The starting design is a 79-residue minibinder of four helices, modelled against the FeS cluster biogenesis domain-containing protein, the target. The structures and the changes in binding described here are all computed, by a model that judges predicted interfaces; nothing has been measured, and whether any of these designs binds is unknown.

Target sequence: MTAPEKVTGVELTEAAQQKASALLAQEGRDDLSLRIAVQPGGCAGLRYQLFFDDRSLDGDLVDEYEGVNLVVDRMSSPYLMGAKIDFADTIESQGFTIDNPNATGSCACGDSFS

Starting design: SRRRLEDLRYDMMYEIMRRVYKLKRKLSYDEWRKIISDVLKEFGANFDPDKMAARLKEAYESNGALGFVKAMEKVVAEN

Modelled complex:
Amino acid sequence: MTAPEKVTGVELTEAAQQKASALLAQEGRDDLSLRIAVQPGGCAGLRYQLFFDDRSLDGDLVDEYEGVNLVVDRMSSPYLMGAKIDFADTIESQGFTIDNPNATGSCACGDSFS
Amino acid sequence: SRRRLEDLRYDMMYEIMRRVYKLKRKLSYDEWRKIISDVLKEFGANFDPDKMAARLKEAYESNGALGFVKAMEKVVAEN
């Protein structure tokens, strides 16, 4: 059997997959996917949104993982190629993180991704 | 229509970045040019691949995805 090739260009790490899958199991729903979207900022650049979503939008890119699907919309995808969604579980910080190699934080407006 | 032009622009940017990322290393000008030329042909877009490659490569290396998208918008607007 040939597995589908990943198409979003965004990596969901094993830690992030495990955490997202656990959260979905707590919900008791099998119709949710993990969506990452990029909203254009003003002069500051881009803002990420990461959330569970039951919608299937035209042009969505979908990667299947064990226990969770990752979805990236058409307009967000060029900003996110090569990005990594991870999960940090430390004493100081707990949560999903996004490391985007395409984000430099250097511009006249000074942007940061969070 | 104007909606289709906007969609075409993002579809081209996706294909360019997908192919750039697939190589998993910093690419030369010639590699950027080849990718861009192929994508332009596939979409039937009449842009100068030499000018586009020079601008997109520089913008991406300087300012990442934000630079890449801004440079693409400028190249499209100038054509």
């Amino acid at each position: 059997m040939t597995a589908p090739e990943k198409v979003t260009g965004v990596e969901l790490t094993e830690a992030a997959q495990q955490k997202a899958s656990a959260l979905l199991a707590q919900e008791g729903r099998d119709d949710l996917s993990l969506r990452i979207a990029v909203q254009p900022g003003g002069c500051a650049g881009l803002r990420y949104q990461l959330f569970f979503d039951d919608r299937s939008l035209d042009g969505d890119l979908v990667d299947e993982y064990e226990g969770v699907n990752l979805v990236v919309d058409r307009m967000s995808s060029p900003y996110l190629m090569g990005a990594k969604i991870d999960f940090a579980d430390t004493i100081e910080s707990q949560g999903f993180t996004i490391d985007n190699p395409n984000a430099t934080g250097s511009c006249a407006c000074g942007d940061s991704f969070s | 229509s104007r909606r289709r032009l906007e969609d075409l622009r993002y579809d081209m940017m996706y294909e360019i970045m997908r192919r750039v990322y697939k190589l998993k290393r910093k690419l030369s000008y010639d590699e950027w040019r080849k990718i861009i030329s192929d994508v332009l042909k596939e979409f039937g877009a009449n842009f100068d691949p030499d000018k586009m490659a020079a601008r997109l490569k520089e913008a991406y290396e300087s300012n990442g995805a934000l630079g890449f998208v801004k440079a693409m918008e400028k190249v499209v607007a100038e054509n």

In the predicted complex, the binder's helix 1 and its helix 3 to helix 4 region meet the target. On helix 1, Asp7 and Asp11 form salt bridges with target Arg74. Tyr10 packs on target Met75 and Pro78, and Met13 on Pro78. The Tyr14 side chain hydrogen-bonds to the backbone of target Val7 and packs on Leu61 and Met81. Met17 and Tyr21 also pack on Met81, with Tyr21 reaching Gly82. Further along the binder, Tyr60 packs on and hydrogen-bonds to target Asn102, Ala65 pairs backbone to backbone with Asn102 and packs on Tyr79, and Val69 packs on Tyr79. Each step below is compared with the reference, the best design so far, and its mutations are carried forward, all together, only if the set is predicted to improve on it.

Step 1 combines Y14T, N63Y, G64N and L66F. Tyr14 holds target Val7, Leu61 and Met81 as described; Asn63, Gly64 and Leu66 only graze the loop around target Asn102. The set is predicted to bind worse than the reference. The model gives no reliable placement, so new contacts cannot be read. Thr14 is probably too small to replace the aromatic packing of tyrosine, but four mutations change at once.

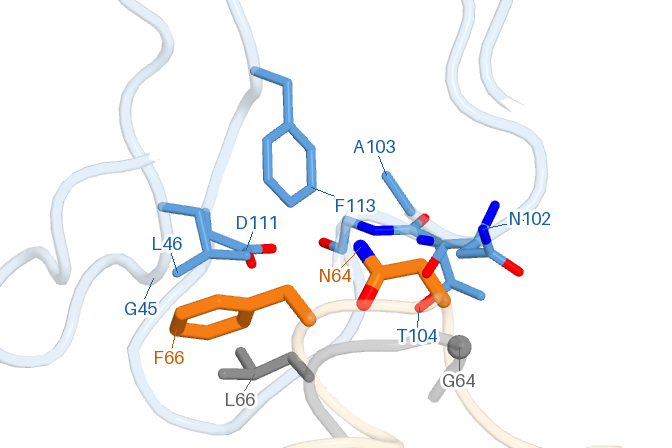
L66F and G64N laid onto the earlier pose, with the old side chains gray, the new ones orange and target residues including Asn102, Thr104 and Asp111 blue. These views use one predicted model apiece and draw its polar contacts as dashes; the text goes by what most predictions agree on, which may be fewer bonds.

Step 2 tests N46D, G64K and L66F. Asn46 has no steady target contact, while Gly64 and Leu66 lie lightly against target Asn102 and its neighbours. The combination underperforms in silico, again without a trustworthy pose. L66F is common to both steps so far, yet neither isolates it, and the contacts do not explain the result.

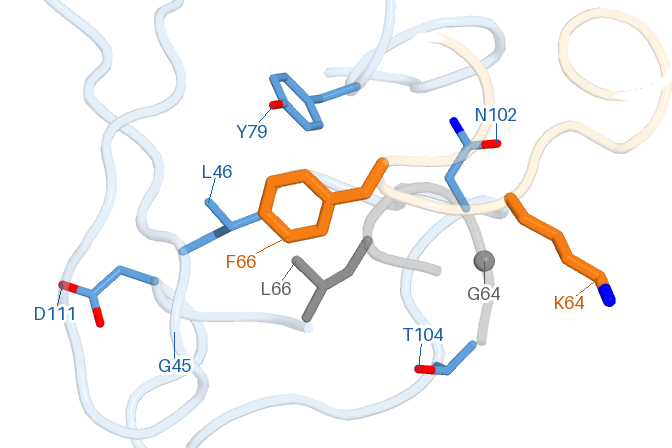
L66F and G64K near target Leu46, Tyr79, Asn102 and Thr104.

Step 3 pairs F43Q with L66E. Phe43, on helix 2, makes no steady contact, and Leu66 grazes target Asn102 and Asp111. Together the mutations are predicted to be beneficial, and both enter the reference. The pose shifts: Glu66 now lightly meets target Tyr79, while Tyr10 leaves Pro78 and both Tyr60 and the Ala65 backbone lose their hydrogen bonds to Asn102. These losses do not explain the gain; polar side chains may simply suit two positions where greasy ones had little to pack against.

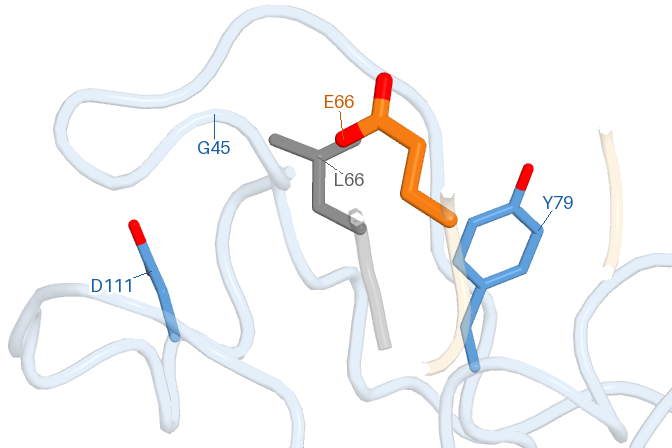
L66E near target Gly45, Tyr79 and Asp111.

Step 4 introduces Y21V, K22R and Y60W. In the shifted reference, Tyr21 packs on target Met81, Gly82, Pro101 and Asn102 and hydrogen-bonds to Asn102; Tyr60 merely brushes Asn102, and Lys22 has no steady partner. The set is predicted to be strongly deleterious. No dependable interface emerges, and nothing in the contacts shows which mutation is responsible.

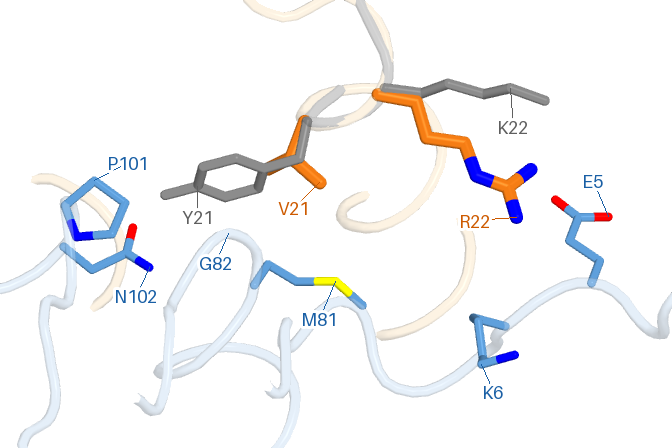
Y21V and K22R laid onto the earlier pose, near target Met81, Gly82, Pro101 and Asn102.

Step 5 keeps Y21V and Y60W but joins them to L5R and K41R, at two positions without steady target contact. This version far outperforms the reference in silico, and all four mutations are carried forward. Val21 retains only the packing on target Met81, whereas Trp60 packs firmly on Asn102 and the Ala65 backbone regains its hydrogen bond there. Met17 now packs on Met81, and Arg18 no longer does. The broad aromatic surface of tryptophan plausibly helps at Asn102. Since steps 4 and 5 share Y21V and Y60W, that pair alone decides neither result: K22R may harm, or L5R and K41R may help.

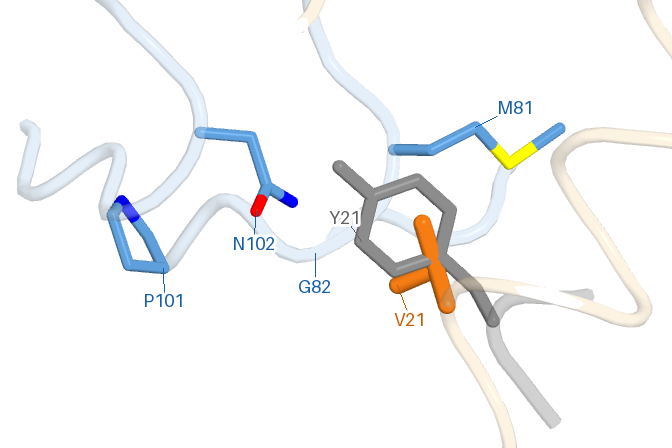
Y21V near target Met81, Gly82, Pro101 and Asn102.

Step 6 changes P49A, S62K and E73M, none of them at a residue with steady target contact. The trio is predicted to destabilize the complex severely. The modelled interface is no longer reliable, and since no direct contact is replaced, the contacts offer no reason.

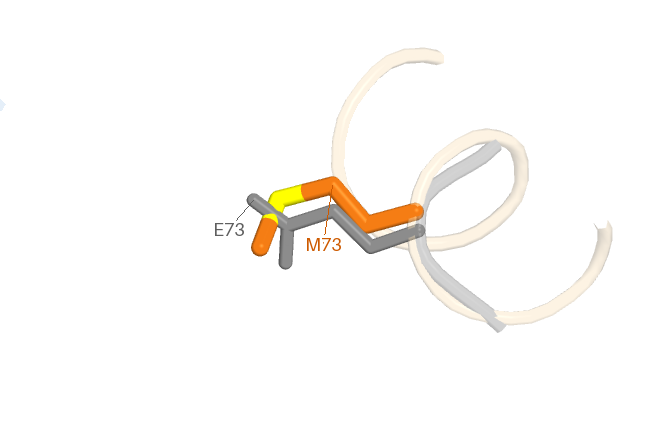
E73M laid onto the earlier pose, with no target residue close enough to be drawn.

Step 7 makes two helix 4 mutations, K70A and V75I, where the old residues do not steadily touch the target. Predicted binding is much worse. The pose is too uncertain to interpret, and the cause stays open.

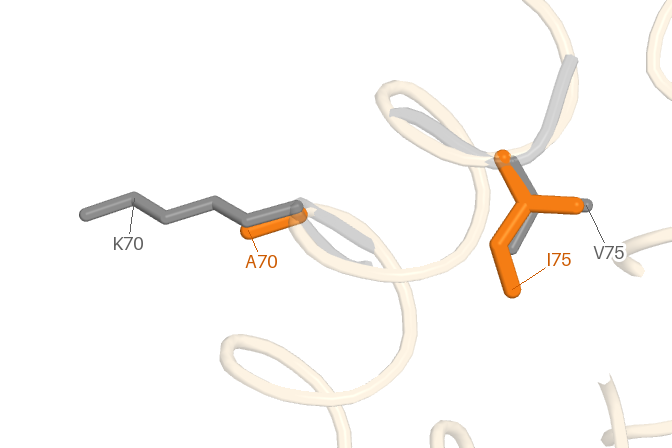
K70A and V75I laid onto the earlier pose, with no target residue close enough to be drawn.

Step 8 brings E6Q, M13H and V69A. Glu6 brushes target Arg74, Met13 packs on Pro78, and Val69 packs on Pro78 and Tyr79. As a set these are predicted to be highly damaging, with no credible placement. Histidine is more polar than methionine and alanine smaller than valine, so a weaker greasy contact with Pro78 is a likely factor.

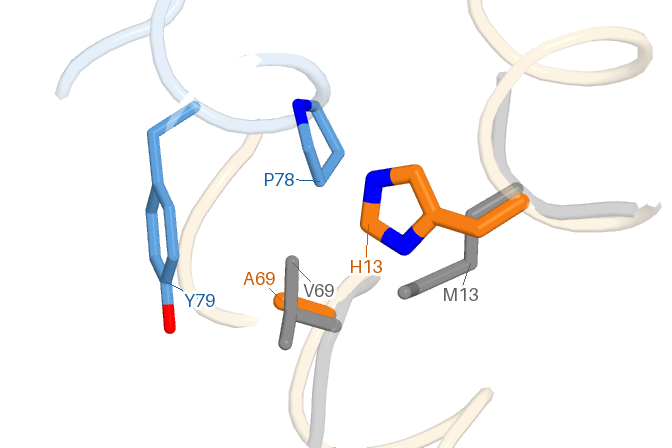
M13H and V69A laid onto the earlier pose, near target Pro78 and Tyr79.

Step 9 couples K70A with E73M, again on helix 4 and again away from steady target contact. The pair falls far short of the reference in silico. Its interface cannot be modelled with confidence. Each mutation has now appeared in two failing sets, but the contacts reveal no mechanism.

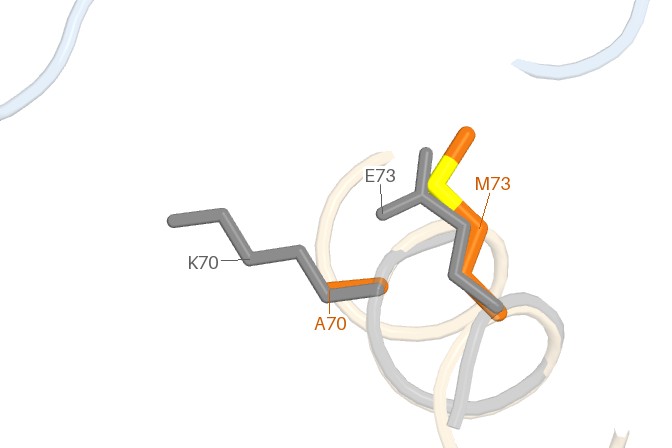
E73M and K70A laid onto the earlier pose, with no target residue close enough to be drawn.

Step 10 applies Y10W and R18T. Tyr10 packs on target Arg74 and Met75, and Arg18 skims Met81. The double mutant is predicted to bind far worse, although its contacts remain readable: Trp10 packs on Arg74, Ser77 and Pro78, and Thr18 packs on Met81. Nothing here explains the loss, a reminder that apparent packing does not guarantee better predicted binding.

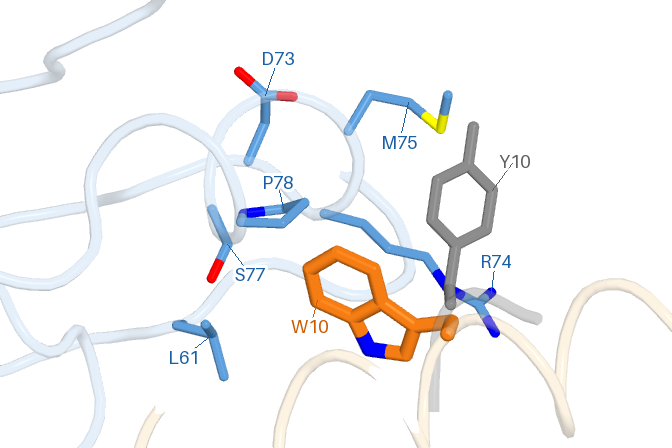
Y10W near target Arg74, Met75, Ser77 and Pro78.

Step 11 alters four contact residues through E6D, Y10D, M13W and V69W. Glu6 grazes target Arg74, Tyr10 packs on Arg74 and Met75, Met13 on Pro78, and Val69 on Pro78 and Tyr79. The outcome is predicted to be severely deleterious, and no firm pose results. Asp10 lacks the aromatic surface that covers Met75, which may be part of the cause.

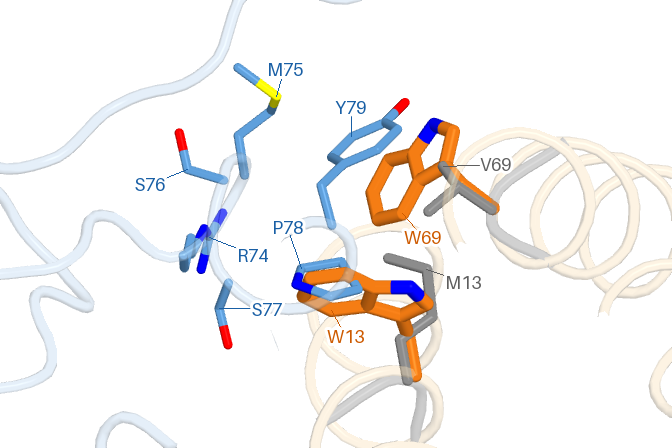
V69W and M13W laid onto the earlier pose, near target Met75, Pro78 and Tyr79.

Step 12 includes M13N, R18Y and V69A. The old residues pack on target Pro78 (Met13), skim Met81 (Arg18) and pack on Pro78 and Tyr79 (Val69). In silico the set underperforms by a wide margin, its interface unresolved. Polar asparagine and small alanine both offer less greasy surface to Pro78, which probably contributes.

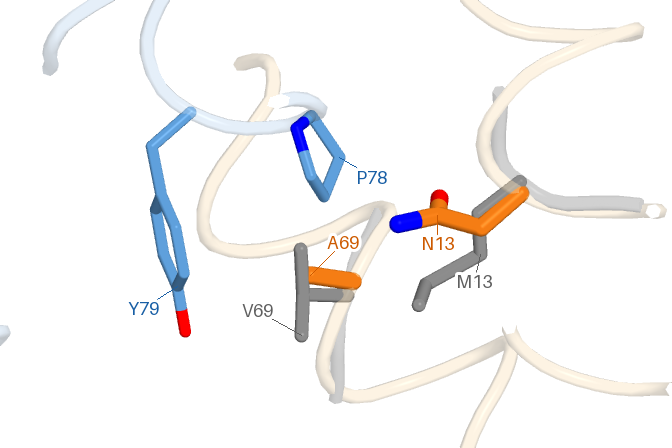
V69A and M13N laid onto the earlier pose, near target Pro78 and Tyr79.

Step 13 carries Y14M, V21M and V69P. Tyr14 still bonds to the target Val7 backbone and packs on Leu61 and Met81, Val21 packs on Met81, and Val69 covers Pro78 and Tyr79. The complex is predicted to be greatly destabilized, and its geometry cannot be trusted. Methionine has no hydroxyl with which to keep the hydrogen bond to Val7, one likely loss among three changes.

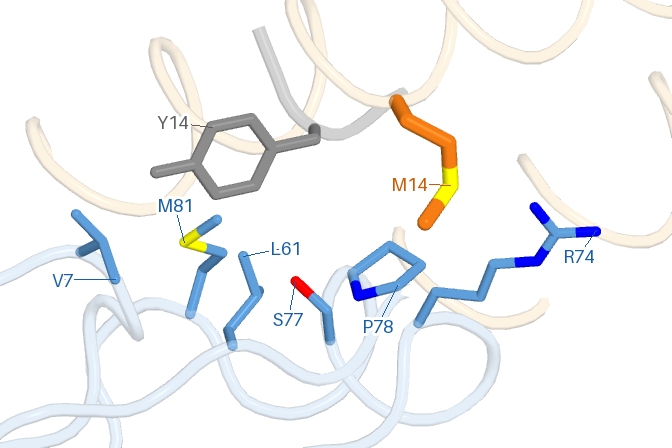
Y14M laid onto the earlier pose, near target Val7, Leu61, Pro78 and Met81.

Step 14 gathers A45V, P49A and K70A, all at positions without steady target contact. The set is predicted to be advantageous, and all three mutations join the reference. None of the new residues touches the target steadily, but Arg18 now packs on target Met81. Alanine favors helices, so an indirect effect on the binder's fold is possible. P49A and K70A are thus not damaging in every setting, which casts more suspicion on E73M in step 9.

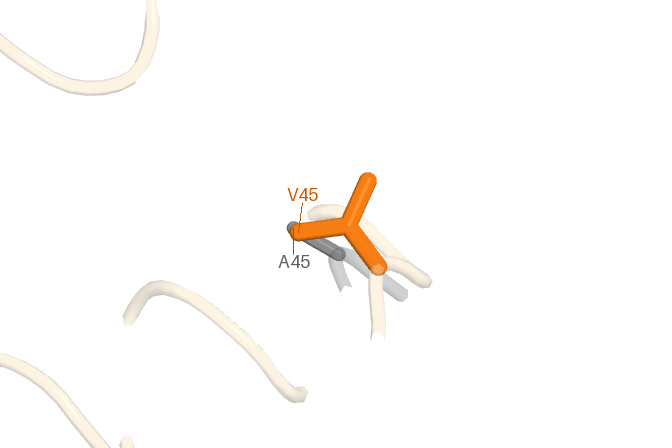
A45V, with no target residue close enough to be drawn.

Step 15 sets D7Y beside Y10E. Asp7 holds target Arg74 in a salt bridge, and Tyr10 packs on Arg74 and Met75. Predicted binding drops sharply, and no pose can be relied on. Tyr7 cannot form the salt bridge, and the acid at position 10 evidently does not make up for the change.

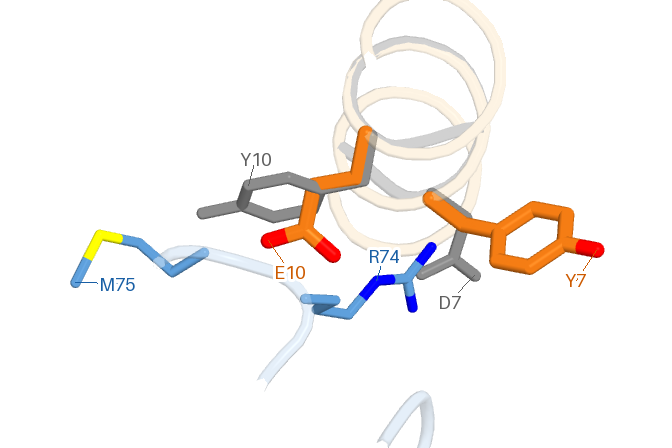
Y10E and D7Y laid onto the earlier pose, near target Arg74 and Met75.

Step 16 consists of V21N, E66Q and V69A. In the reference, Glu66 packs on target Leu46 and Tyr79 and hydrogen-bonds to both the backbone and the side chain of Thr104; Val21 packs on Met81, and Val69 on Pro78 and Tyr79. The triple mutant is predicted to be far inferior. Asn21 keeps Met81 and adds a hydrogen bond to Asn102, but Gln66 loses Tyr79 and the Thr104 side chain while meeting Ala103, Ala69 loses Pro78, and Arg18 leaves Met81. The smaller, less complete contacts of positions 66 and 69 may outweigh the new bond.

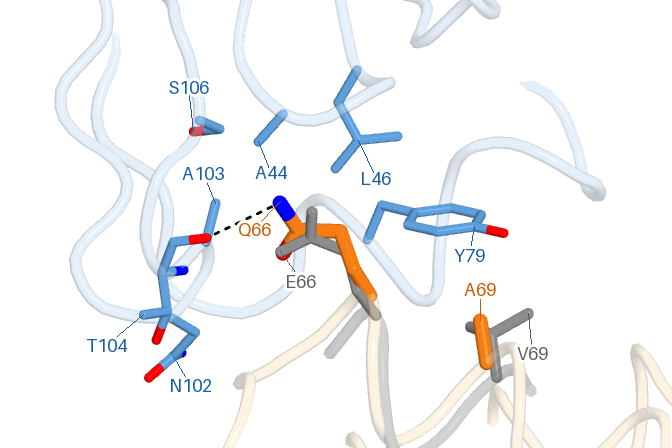
E66Q and V69A near target Leu46, Tyr79, Ala103 and Thr104.

Step 17 unites D7N, V20P and G64K. Asp7 is the salt-bridge partner of target Arg74, Val20 has no steady contact, and Gly64 touches Asn102 lightly. The change is predicted to be heavily damaging, with no convincing interface. Neutral Asn7 cannot keep the salt bridge, and proline within helix 1 is a second plausible fault.

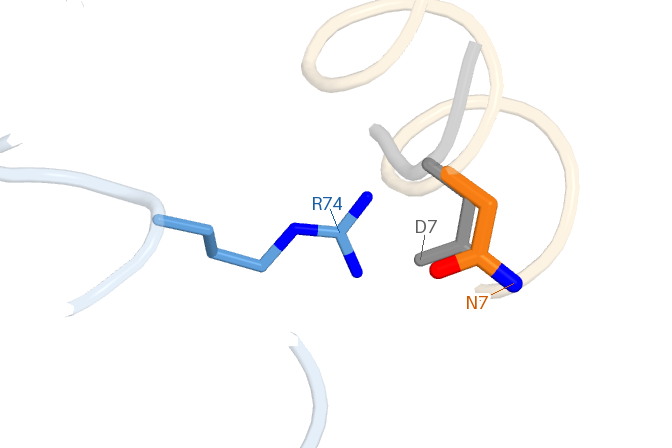
D7N laid onto the earlier pose, near target Arg74.

Step 18 exchanges charges and greasy groups through Y14R, R18D and E66L. Tyr14 holds target Val7, Leu61 and Met81, Arg18 packs on Met81, and Glu66 engages Leu46, Tyr79 and Thr104. The result is predicted to be worse than the reference, and the binder settles in a different pose. Leu66 packs on target Arg35, Ala37, Phe51 and Asp73, Asp18 grazes Tyr79, and Arg14 packs on Met75 and Pro78 close to Arg74, where like charges probably repel.

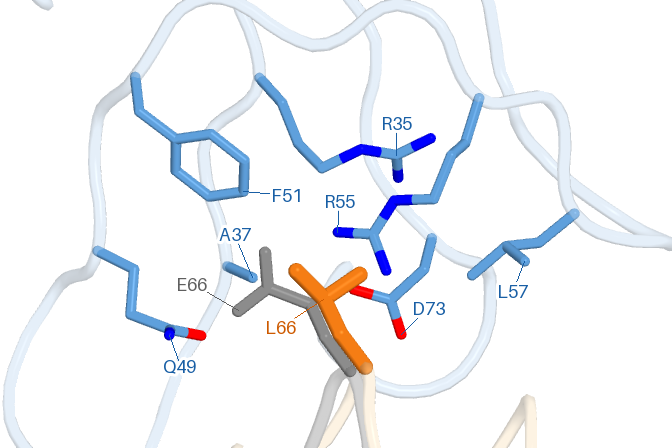
E66L in the new pose, with the old binder laid over it, near target Arg35, Ala37, Phe51 and Asp73.

Step 19 joins Y14W to A65V. Tyr14 has the contacts just described, and Ala65 packs on target Tyr79 while its backbone bonds to Asn102. The pair is predicted to be strongly unfavorable, and the model finds no secure placement. Both new side chains are larger, so crowding is a possible cause.

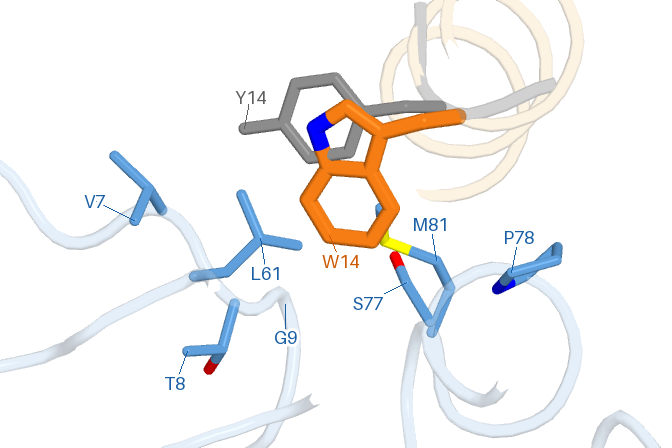
Y14W laid onto the earlier pose, near target Val7, Leu61, Pro78 and Met81.

The best design overall is therefore the one from step 14, predicted to bind far better than the start. It carries L5R, Y21V, K41R, F43Q, A45V, P49A, Y60W, L66E and K70A.

Final design: SRRRREDLRYDMMYEIMRRVVKLKRKLSYDEWRKIISDVLREQGVNFDADKMAARLKEAWESNGAEGFVAAMEKVVAEN

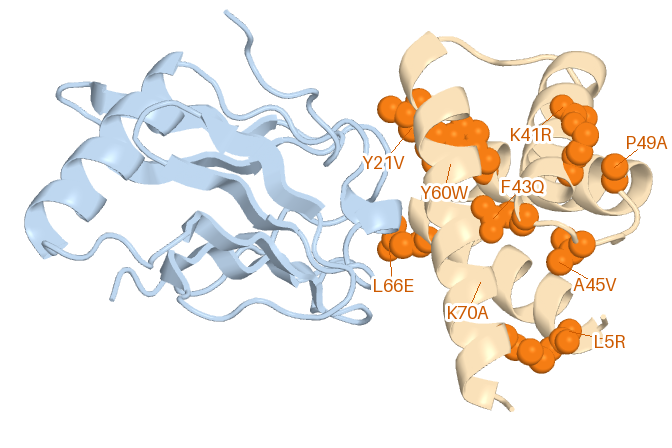
The whole final complex, with the target pale blue, the binder pale orange and the side chains that differ from the start shown as orange spheres.

For this target, the predictions favor a helix 1 that presents an acid at position 7 for target Arg74, tyrosine at 10 over Arg74 and Met75, methionine at 13 against Pro78, and tyrosine at 14, which both packs on Leu61 and Met81 and bonds to the Val7 backbone. Every replacement tried at these four positions falls in a losing set, though never alone. Valine at 21 is enough to cover Met81, and Arg18 can pack there too. At the other edge, the predictions favor tryptophan at 60 on Asn102, small alanine at 65 beside Tyr79 and Asn102, glutamate at 66 for Leu46, Tyr79 and Thr104, and valine at 69 on Pro78 and Tyr79; alanine, tryptophan and proline at 69 all appear only in losing sets. What to avoid, with the doubt that combined mutations leave, is losing the acid that faces Arg74, placing positive charge near it, trimming or polarizing the greasy contacts with Pro78, and E73M, which fails in both sets that contain it. Positions without target contact still matter: some changes there accompany predicted gains and others large predicted losses, so they merit the same care as the interface.